# A minibinder and the surface of an AbiTii domain protein

Our target is an AbiTii domain-containing protein from Thiobacillus, or possibly one domain of it. The site comprises one face of a helix, the loop that follows and the start of the next helix. Facing it is a helical minibinder of 93 residues.

Target sequence: MMREKFSESEVNLIVQGLDLLLSEKQEAHRWADESYRFGGSEIAYTESDFGIPQIMALQGKIDGANVLDEPESVVSA

Starting binder: GRVYDLEDPEEREEVYRYAGRQLHELAARLAGDDLSREERRAAKAEIEEIGSYAVYELGEVAPDDPRVQRIRELLPDRASRAAARRFRRQLAQ

In silico complex, binder last:
């Protein structure tokens, strides 16, 4: 539970970690798309299968919980 | 296993399909949350082997194939000939 404040440096690390995780999951999803183009699968994986919307929602929760450091932080998809 | 003649379009398509199945399985494993750090690293290395093979082996015979061009965009600085040779050996088994 994110009920306690984190320091500014701790929040920065958490945000950076989520950005890296999101990038990794998006990359895995792109490789799944390539497998379809190669003719190896007819199953279309969704972003949800890779947890991408859930990671983005968590990023939003963390940004909202730490109002001290967030003068209009914008999360890119 | 066998040695594929990549100049033969039918054999090339067979290789694409095999590589695509391997990519699918590896991507699905990475989507899950049940891999150890070592297993995750290994899966990513296998993906890089397939990508490297597409860039260096398939790209030599069919450089304009959209599948090769897309892989170059996904793996611009991690492709290697050594990794490509490892996947080629896997095909031969």
């Amino acid at each position: 539970m994110m009920r306690e404040k984190f320091s500014e440096s701790e929040v920065n690390l958490i945000v950076q970690g989520l950005d890296l995780l999101l990038s990794e999951k998006q990359e895995a999803h792109r490789w799944a798309d390539e497998s379809y183009r190669f003719g190896g699968s007819e199953i279309a994986y969704t972003e949800s299968d890779f947890g991408i919307p859930q990671i983005m929602a968590l990023q939003g929760k963390i940004d909202g919980a730490n109002v001290l450091d967030e003068p209009e932080s914008v999360v890119s998809a | 296993g066998r040695v594929y003649d990549l100049e033969d379009p039918e054999e090339r398509e067979e290789v694409y399909r095999y590589a695509g199945r391997q990519l699918h399985e590896l991507a699905a494993r990475l989507a899950g949350d049940d891999l150890s750090r070592e297993e995750r690293r290994a899966a990513k290395a296998e993906i890089e082997e397939i990508g490297s093979y597409a860039v260096y082996e398939l790209g030599e015979v069919a450089p304009d194939d959209p599948r090769v061009q897309r892989i170059r965009e996904l793996l611009p600085d991690r492709a290697s000939r050594a990794a490509a040779r490892r996947f080629r050996r896997q095909l031969a088994q």

All structures and outcomes here are computed predictions, plausible but untested by experiment. Each variant is compared with the parent, meaning the best design so far.

## Helix 3 and the target's Glu34 to Phe38

Do R70D and I71R together weaken or strengthen predicted binding? They weaken it greatly. In the parent, binder Arg70 forms a salt bridge with target Glu34, and binder Ile71 rests against the target's Trp31, Glu34 and Phe38. The variant cannot be placed reliably, but an acid facing an acid and a charge among aromatic rings could each be costly.

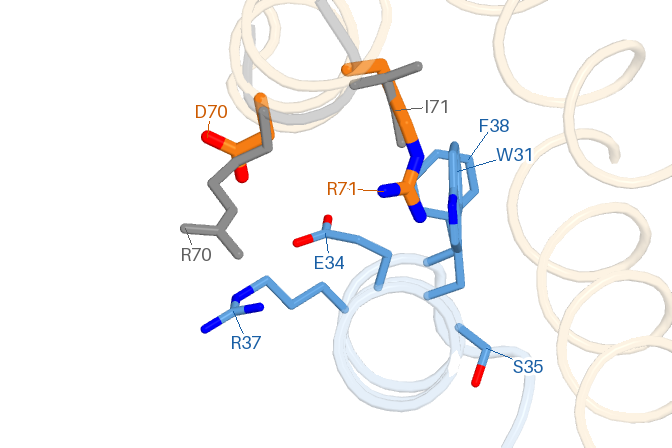
R70D and I71R, laid onto the parent's pose, with old side chains gray, new ones orange and target Trp31, Glu34, Arg37 and Phe38 blue. Dashes in these pictures mark polar contacts in a single prediction; the text counts only contacts that most of the models share.

Is R67L worth synthesizing if we want tighter binding? No, it is predicted to bind worse. Binder Arg67 lies against target Phe38. Leucine might seem a natural partner for that ring, but the variant has no dependable modelled position, so the cause remains open.

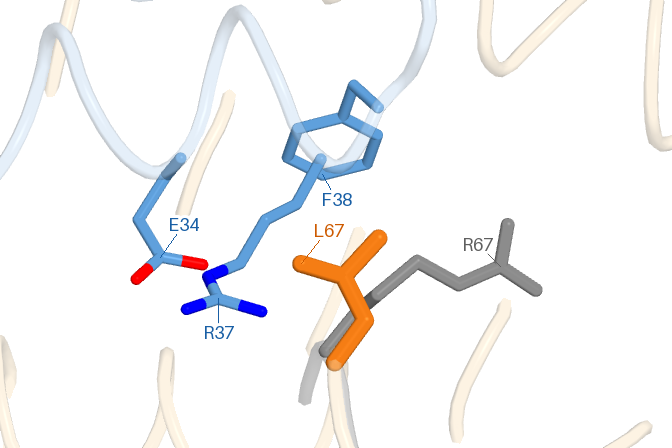
R67L beside target Glu34, Arg37 and Phe38.

## Helices 1 and 2 and the loop between them

Does H24I outperform the parent in predicted binding? No, it underperforms. Binder His24 hydrogen-bonds to target Ser41 and touches target Tyr45. Where the isoleucine would sit is uncertain, but its branched hydrocarbon may suit this loop less well than a flat, polar ring.

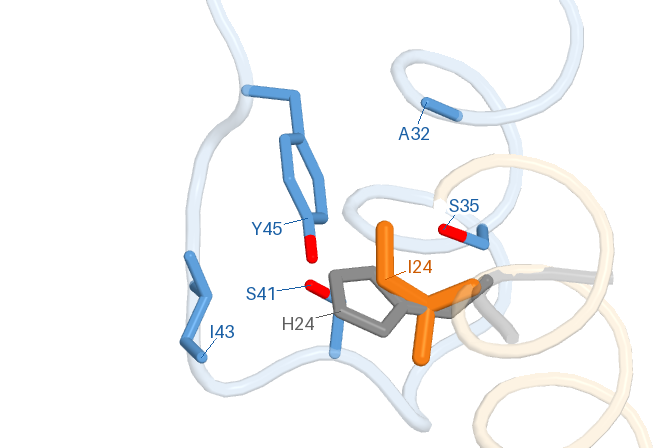
H24I near target Ser41, Ile43 and Tyr45.

Would you expect A31E with I47V to push the computed affinity up or down? Down, and a long way. Binder Ala31 meets target Phe50, while binder Ile47 meets target Trp31. With no trustworthy structure for the variant, we can only infer that glutamate is unwelcome near the target's Phe50 and acidic Asp49, or that the shorter valine covers less of the tryptophan.

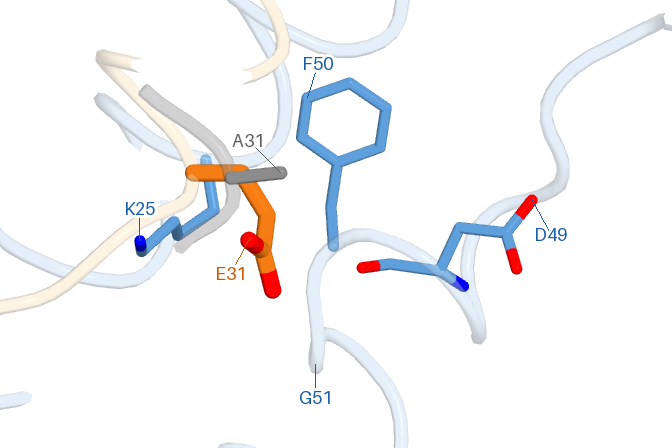
A31E among target Lys25, Asp49 and Phe50.

Does K44W tighten or loosen the modelled complex? It tightens it, and this variant becomes the parent. Binder Lys44 offers a salt bridge to target Glu24. Tryptophan hydrogen-bonds to that same glutamate and spreads across the target's Glu24, Glu27, Ala28 and Trp31. Covering so much of the helix probably repays the loss of the charge pair.

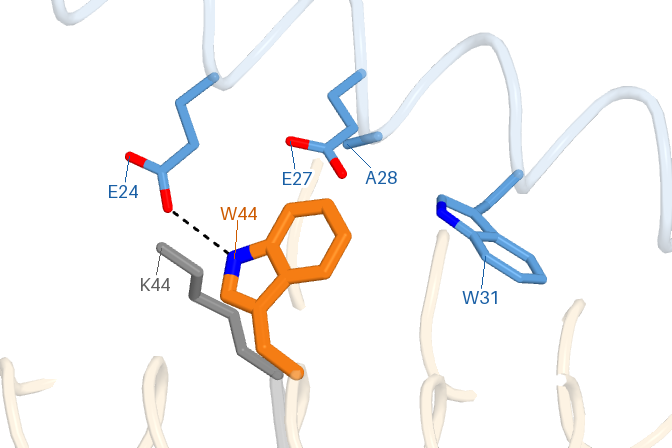
K44W against target Glu24, Glu27, Ala28 and Trp31.

True or false: Y16F with D33N strengthens predicted binding? True, and both replacements are carried forward. Binder residue 16 sheds its hydroxyl and still touches target Phe38, while binder residue 33 trades a salt bridge to target Lys25 for a hydrogen bond. The binder's Leu23 now reaches Phe38 too, and its Ala31 gains a backbone hydrogen bond with Lys25. We cannot tell which replacement deserves the credit.

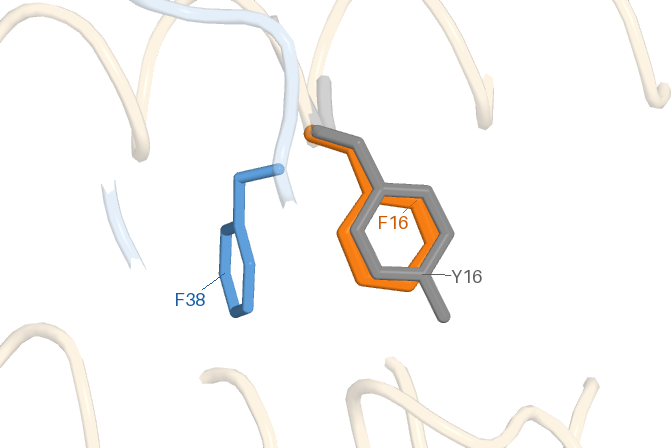
Y16F beside target Phe38.

Is modelled binding weaker or stronger with A19I and A28Q? Much weaker. Binder residue 19 stays against target Phe38, and binder Gln28 hydrogen-bonds to target Tyr45, which the alanine only grazes. However, binder Leu23 loses target Phe38 and binder Ile71 loses its packing against target Glu34. Extra bulk at either position may shift the binder out of its close fit.

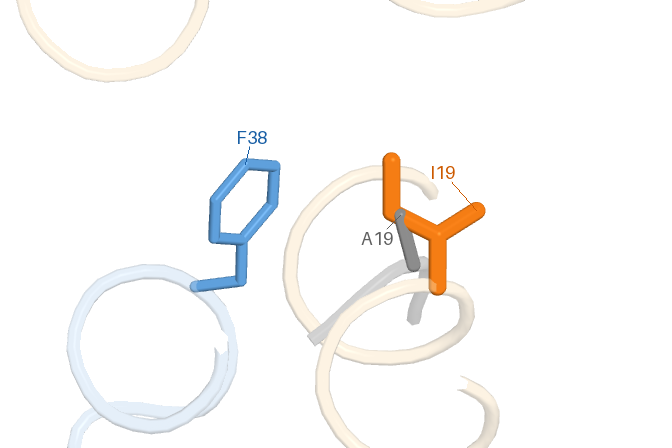
A19I beside target Phe38.

If tighter binding is the goal, should we make L30Q? No, the prediction is weaker binding. The backbone hydrogen bond to target Lys25 survives, but glutamine gives up the leucine's contact with target Ala28, and the binder's Arg17 and Leu23 slip from the target's Gly39 and Phe38. A nonpolar side chain seems the better partner for that alanine's methyl group.

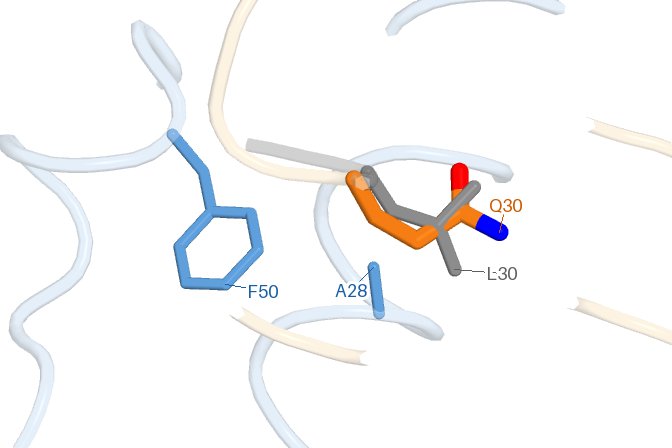
L30Q near target Ala28 and Phe50.

## The flanks, beside target Trp31 and Tyr45

Is a variant with L74M and L75K expected to bind better than the parent? No, it is expected to bind worse. Binder Met74 keeps the leucine's contacts with target Arg30, Trp31 and Glu34. Binder residue 75, however, leaves Trp31 and finds no lasting partner, and the salt bridge from binder Arg78 to target Glu27 disappears. The lysine is the likelier culprit, though neither replacement is tested alone.

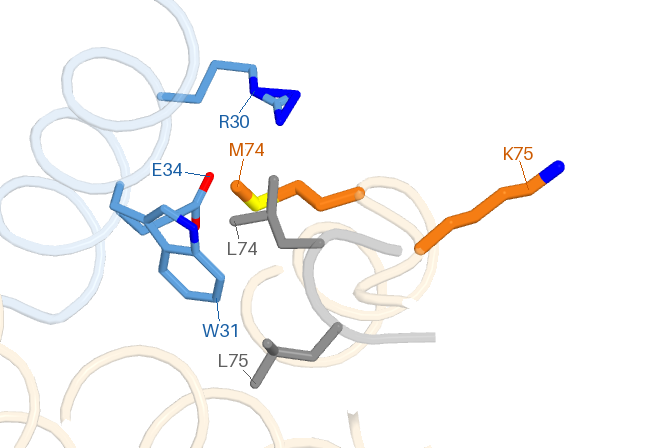
L74M and L75K with target Arg30, Trp31 and Glu34.

Which way do you think A28G moves the predicted affinity? Up, making this variant the parent. Binder residue 28 only brushes target Tyr45, whether it is alanine or glycine, so the contacts do not explain the gain. Glycine usually costs a helix some stability, but perhaps the extra room helps here.

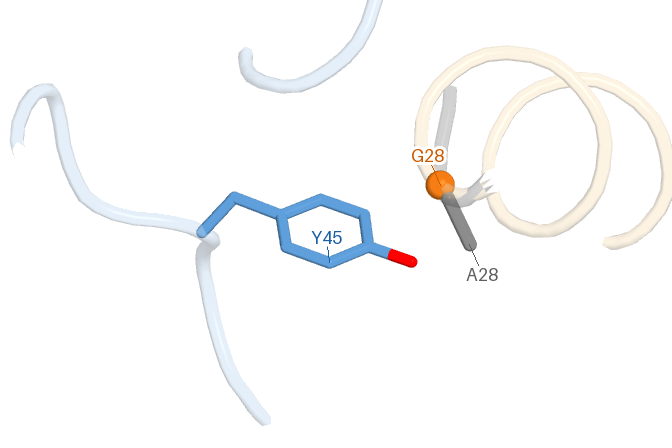
A28G beside target Tyr45.

## Around target Trp31, Phe38 and the adjoining loop

In the model, do L23D and A54W tighten or loosen the complex? They loosen it severely. Binder Leu23 spans target Trp31, Ser35 and Phe38, whereas aspartate hydrogen-bonds to Ser35, stays by Trp31 and loses Phe38. Binder Trp54 leans on Phe38, which the alanine hardly reaches, while the binder's Phe16 and Ala19 lose that ring. Burying a charge, crowding the ring, or both could be responsible.

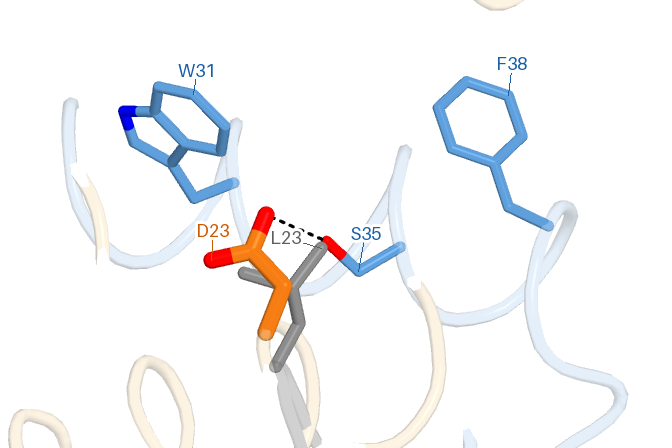
L23D among target Trp31, Ser35 and Phe38.

True or false: H24F with A27K improves computed binding? False, it falls sharply. Binder Phe24 preserves the histidine's contacts with target Ser41 and Tyr45. Binder Ala27 sits against target Ala32, but lysine meets Tyr45 instead, and binder Leu23 parts from target Phe38. A long, charged chain may not fit the alanine's space, although the phenylalanine could share the blame.

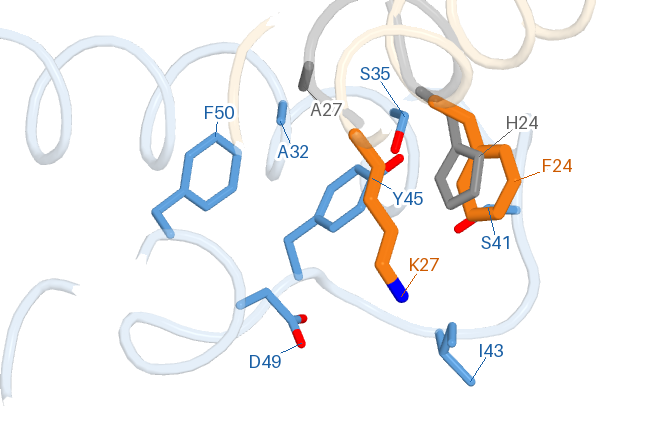
H24F and A27K near target Ala32, Ser41 and Tyr45.

Does F16L weaken or strengthen the predicted hold on the target? It weakens it. Both side chains at binder position 16 touch target Phe38, so the partner is unchanged. An aromatic ring may simply offer it a broader, better matched surface than leucine can.

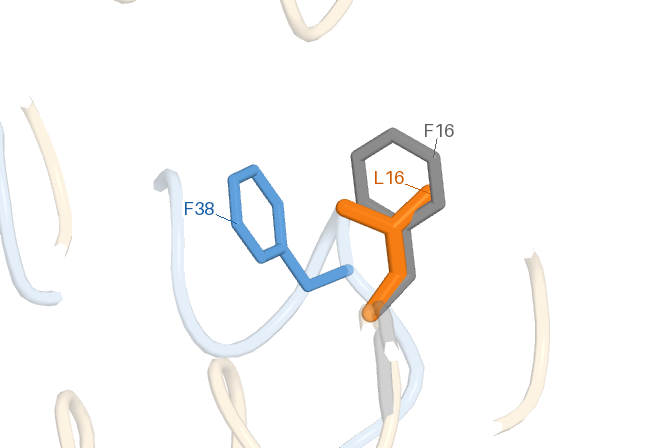
F16L beside target Phe38.

Would G20A repay synthesis in a search for tighter binding? Probably not, since predicted binding looks unchanged, and the parent stays. Binder Gly20 skims target Ser35, Phe38 and Gly40. Alanine makes firmer contact with Phe38, and binder His24 gains contacts with target Ser35, Tyr36 and Ile43. Meanwhile the binder's Phe16 and Ala19 lose Phe38, and its Arg17 loses target Gly39. The gains and losses appear to cancel.

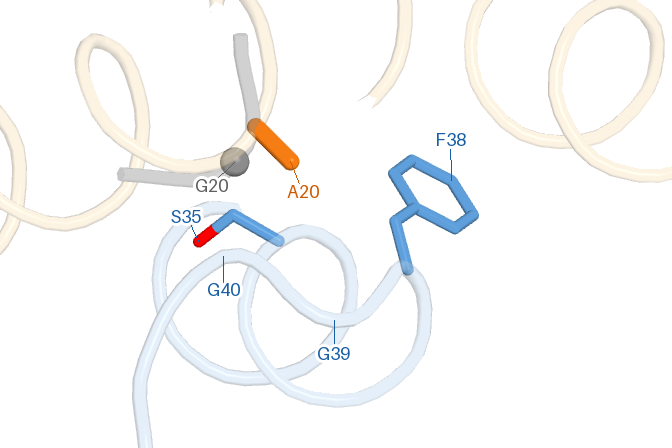
G20A near target Ser35, Phe38, Gly39 and Gly40.

Does L75I beat the parent in modelled binding? No, they perform alike, and leucine is retained. Isoleucine maintains the contact with target Trp31, while binder Leu74 picks up target Glu34. Either nonpolar shape seems adequate at this edge.

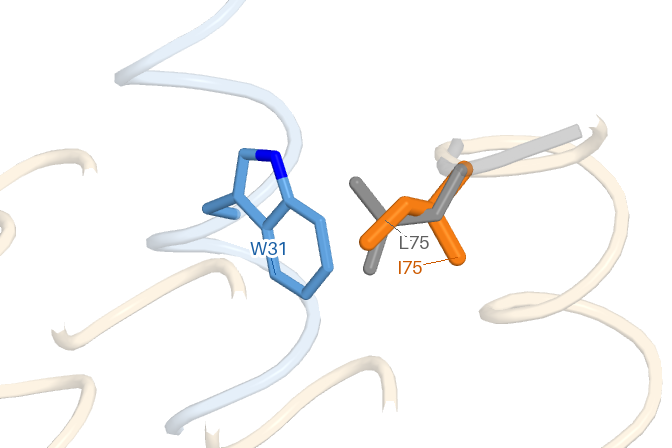
L75I beside target Trp31.

What is your guess for L23I, higher or lower computed affinity? Neither, it seems, so the parent stands. Isoleucine holds target Trp31 and Ser35 but misses Phe38. Among other shifts, binder His24 exchanges its backbone hydrogen bond with target Tyr45 for bonds to target Ala32 and Ser35. Reaching Phe38 from position 23 is apparently dispensable, which cautions us against blaming that lost contact alone in other variants.

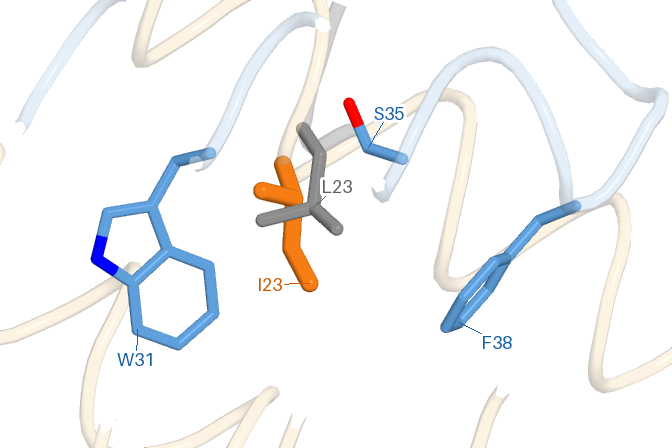
L23I among target Trp31, Ser35 and Phe38.

Is the modelled complex tighter or looser with A19L and G20R? Far looser. Binder residue 19 still touches target Phe38. Binder Arg20, unlike the glycine, lies along target Ser35 and Phe38 through Gly40, hydrogen-bonds to the Gly39 backbone and forms a salt bridge with target Glu42. Yet the binder's Arg17 and His24 lose Gly39 and target Ser41, respectively. Attractive new contacts may not cover the cost of fitting larger side chains here.

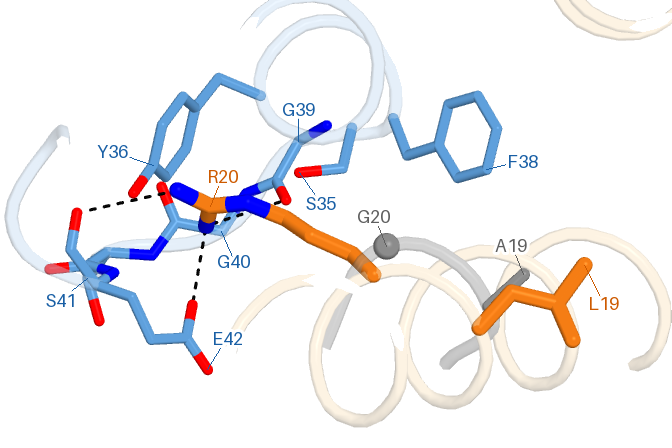
A19L and G20R with the target stretch around Ser35, Phe38, Gly39 and Glu42.

True or false: L23Q with H24A is predicted to strengthen binding? False, it is predicted to weaken it greatly. Binder Gln23 stays by target Trp31 and hydrogen-bonds to target Ser35, but lacks the leucine's reach to Phe38. Binder Ala24 keeps the backbone bond to target Tyr45 while losing the histidine's packing there and at target Ser41. Both added polarity and lost surface are plausible causes.

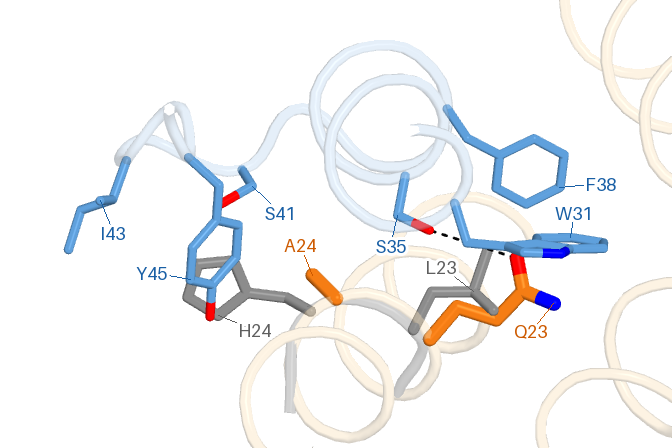
L23Q and H24A with target Trp31, Ser35, Phe38, Ser41 and Tyr45.

## The interface as a whole

The best design of the series carries Y16F, A28G, D33N and K44W. It has a confidently modelled interface and is predicted to bind far better than the start.

Final binder: GRVYDLEDPEEREEVFRYAGRQLHELAGRLAGNDLSREERRAAWAEIEEIGSYAVYELGEVAPDDPRVQRIRELLPDRASRAAARRFRRQLAQ

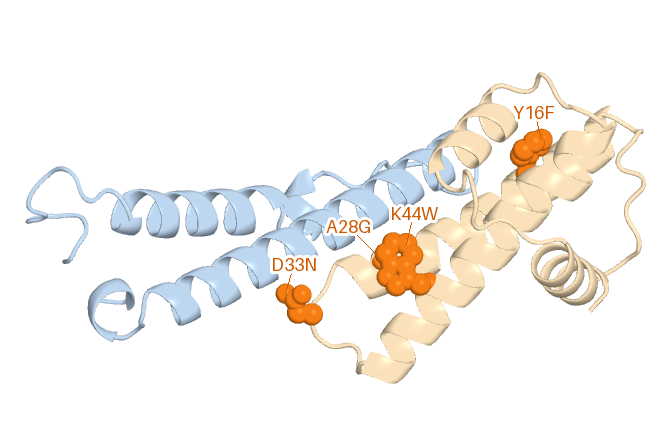
The final complex, with the target pale blue, the binder pale orange and side chains that differ from the start as orange spheres.

So what does this target want? The predictions favor nonpolar cover for its Trp31 and Phe38. The binder's Leu23 and Ile71 touch both rings, its Trp44, Ile47, Leu74 and Leu75 gather around Trp31, and its Phe16, Ala19 and Arg67 around Phe38. Single replacements favor tryptophan over lysine at binder position 44, phenylalanine over leucine at 16 and arginine over leucine at 67, while leucine and isoleucine serve alike at 23 and 75.

Toward the rim, the predictions favor binder His24 against the target's loop, binder Leu30 against target Ala28, glycine at binder position 28, and glycine or alanine at 20. The best design also has polar partners for the target's charges, with binder Asn33 at Lys25, Arg40 at Glu24 and Arg70 at Glu34.

What should we avoid? Here the evidence comes largely from paired replacements and is less certain for any one position. The predictions disfavor polar side chains at binder position 23, new charges at 27, 31, 71 and 75, charge reversal at 70, and bulk at 19, 20, 28 and 54, even where it brings a new hydrogen bond or salt bridge.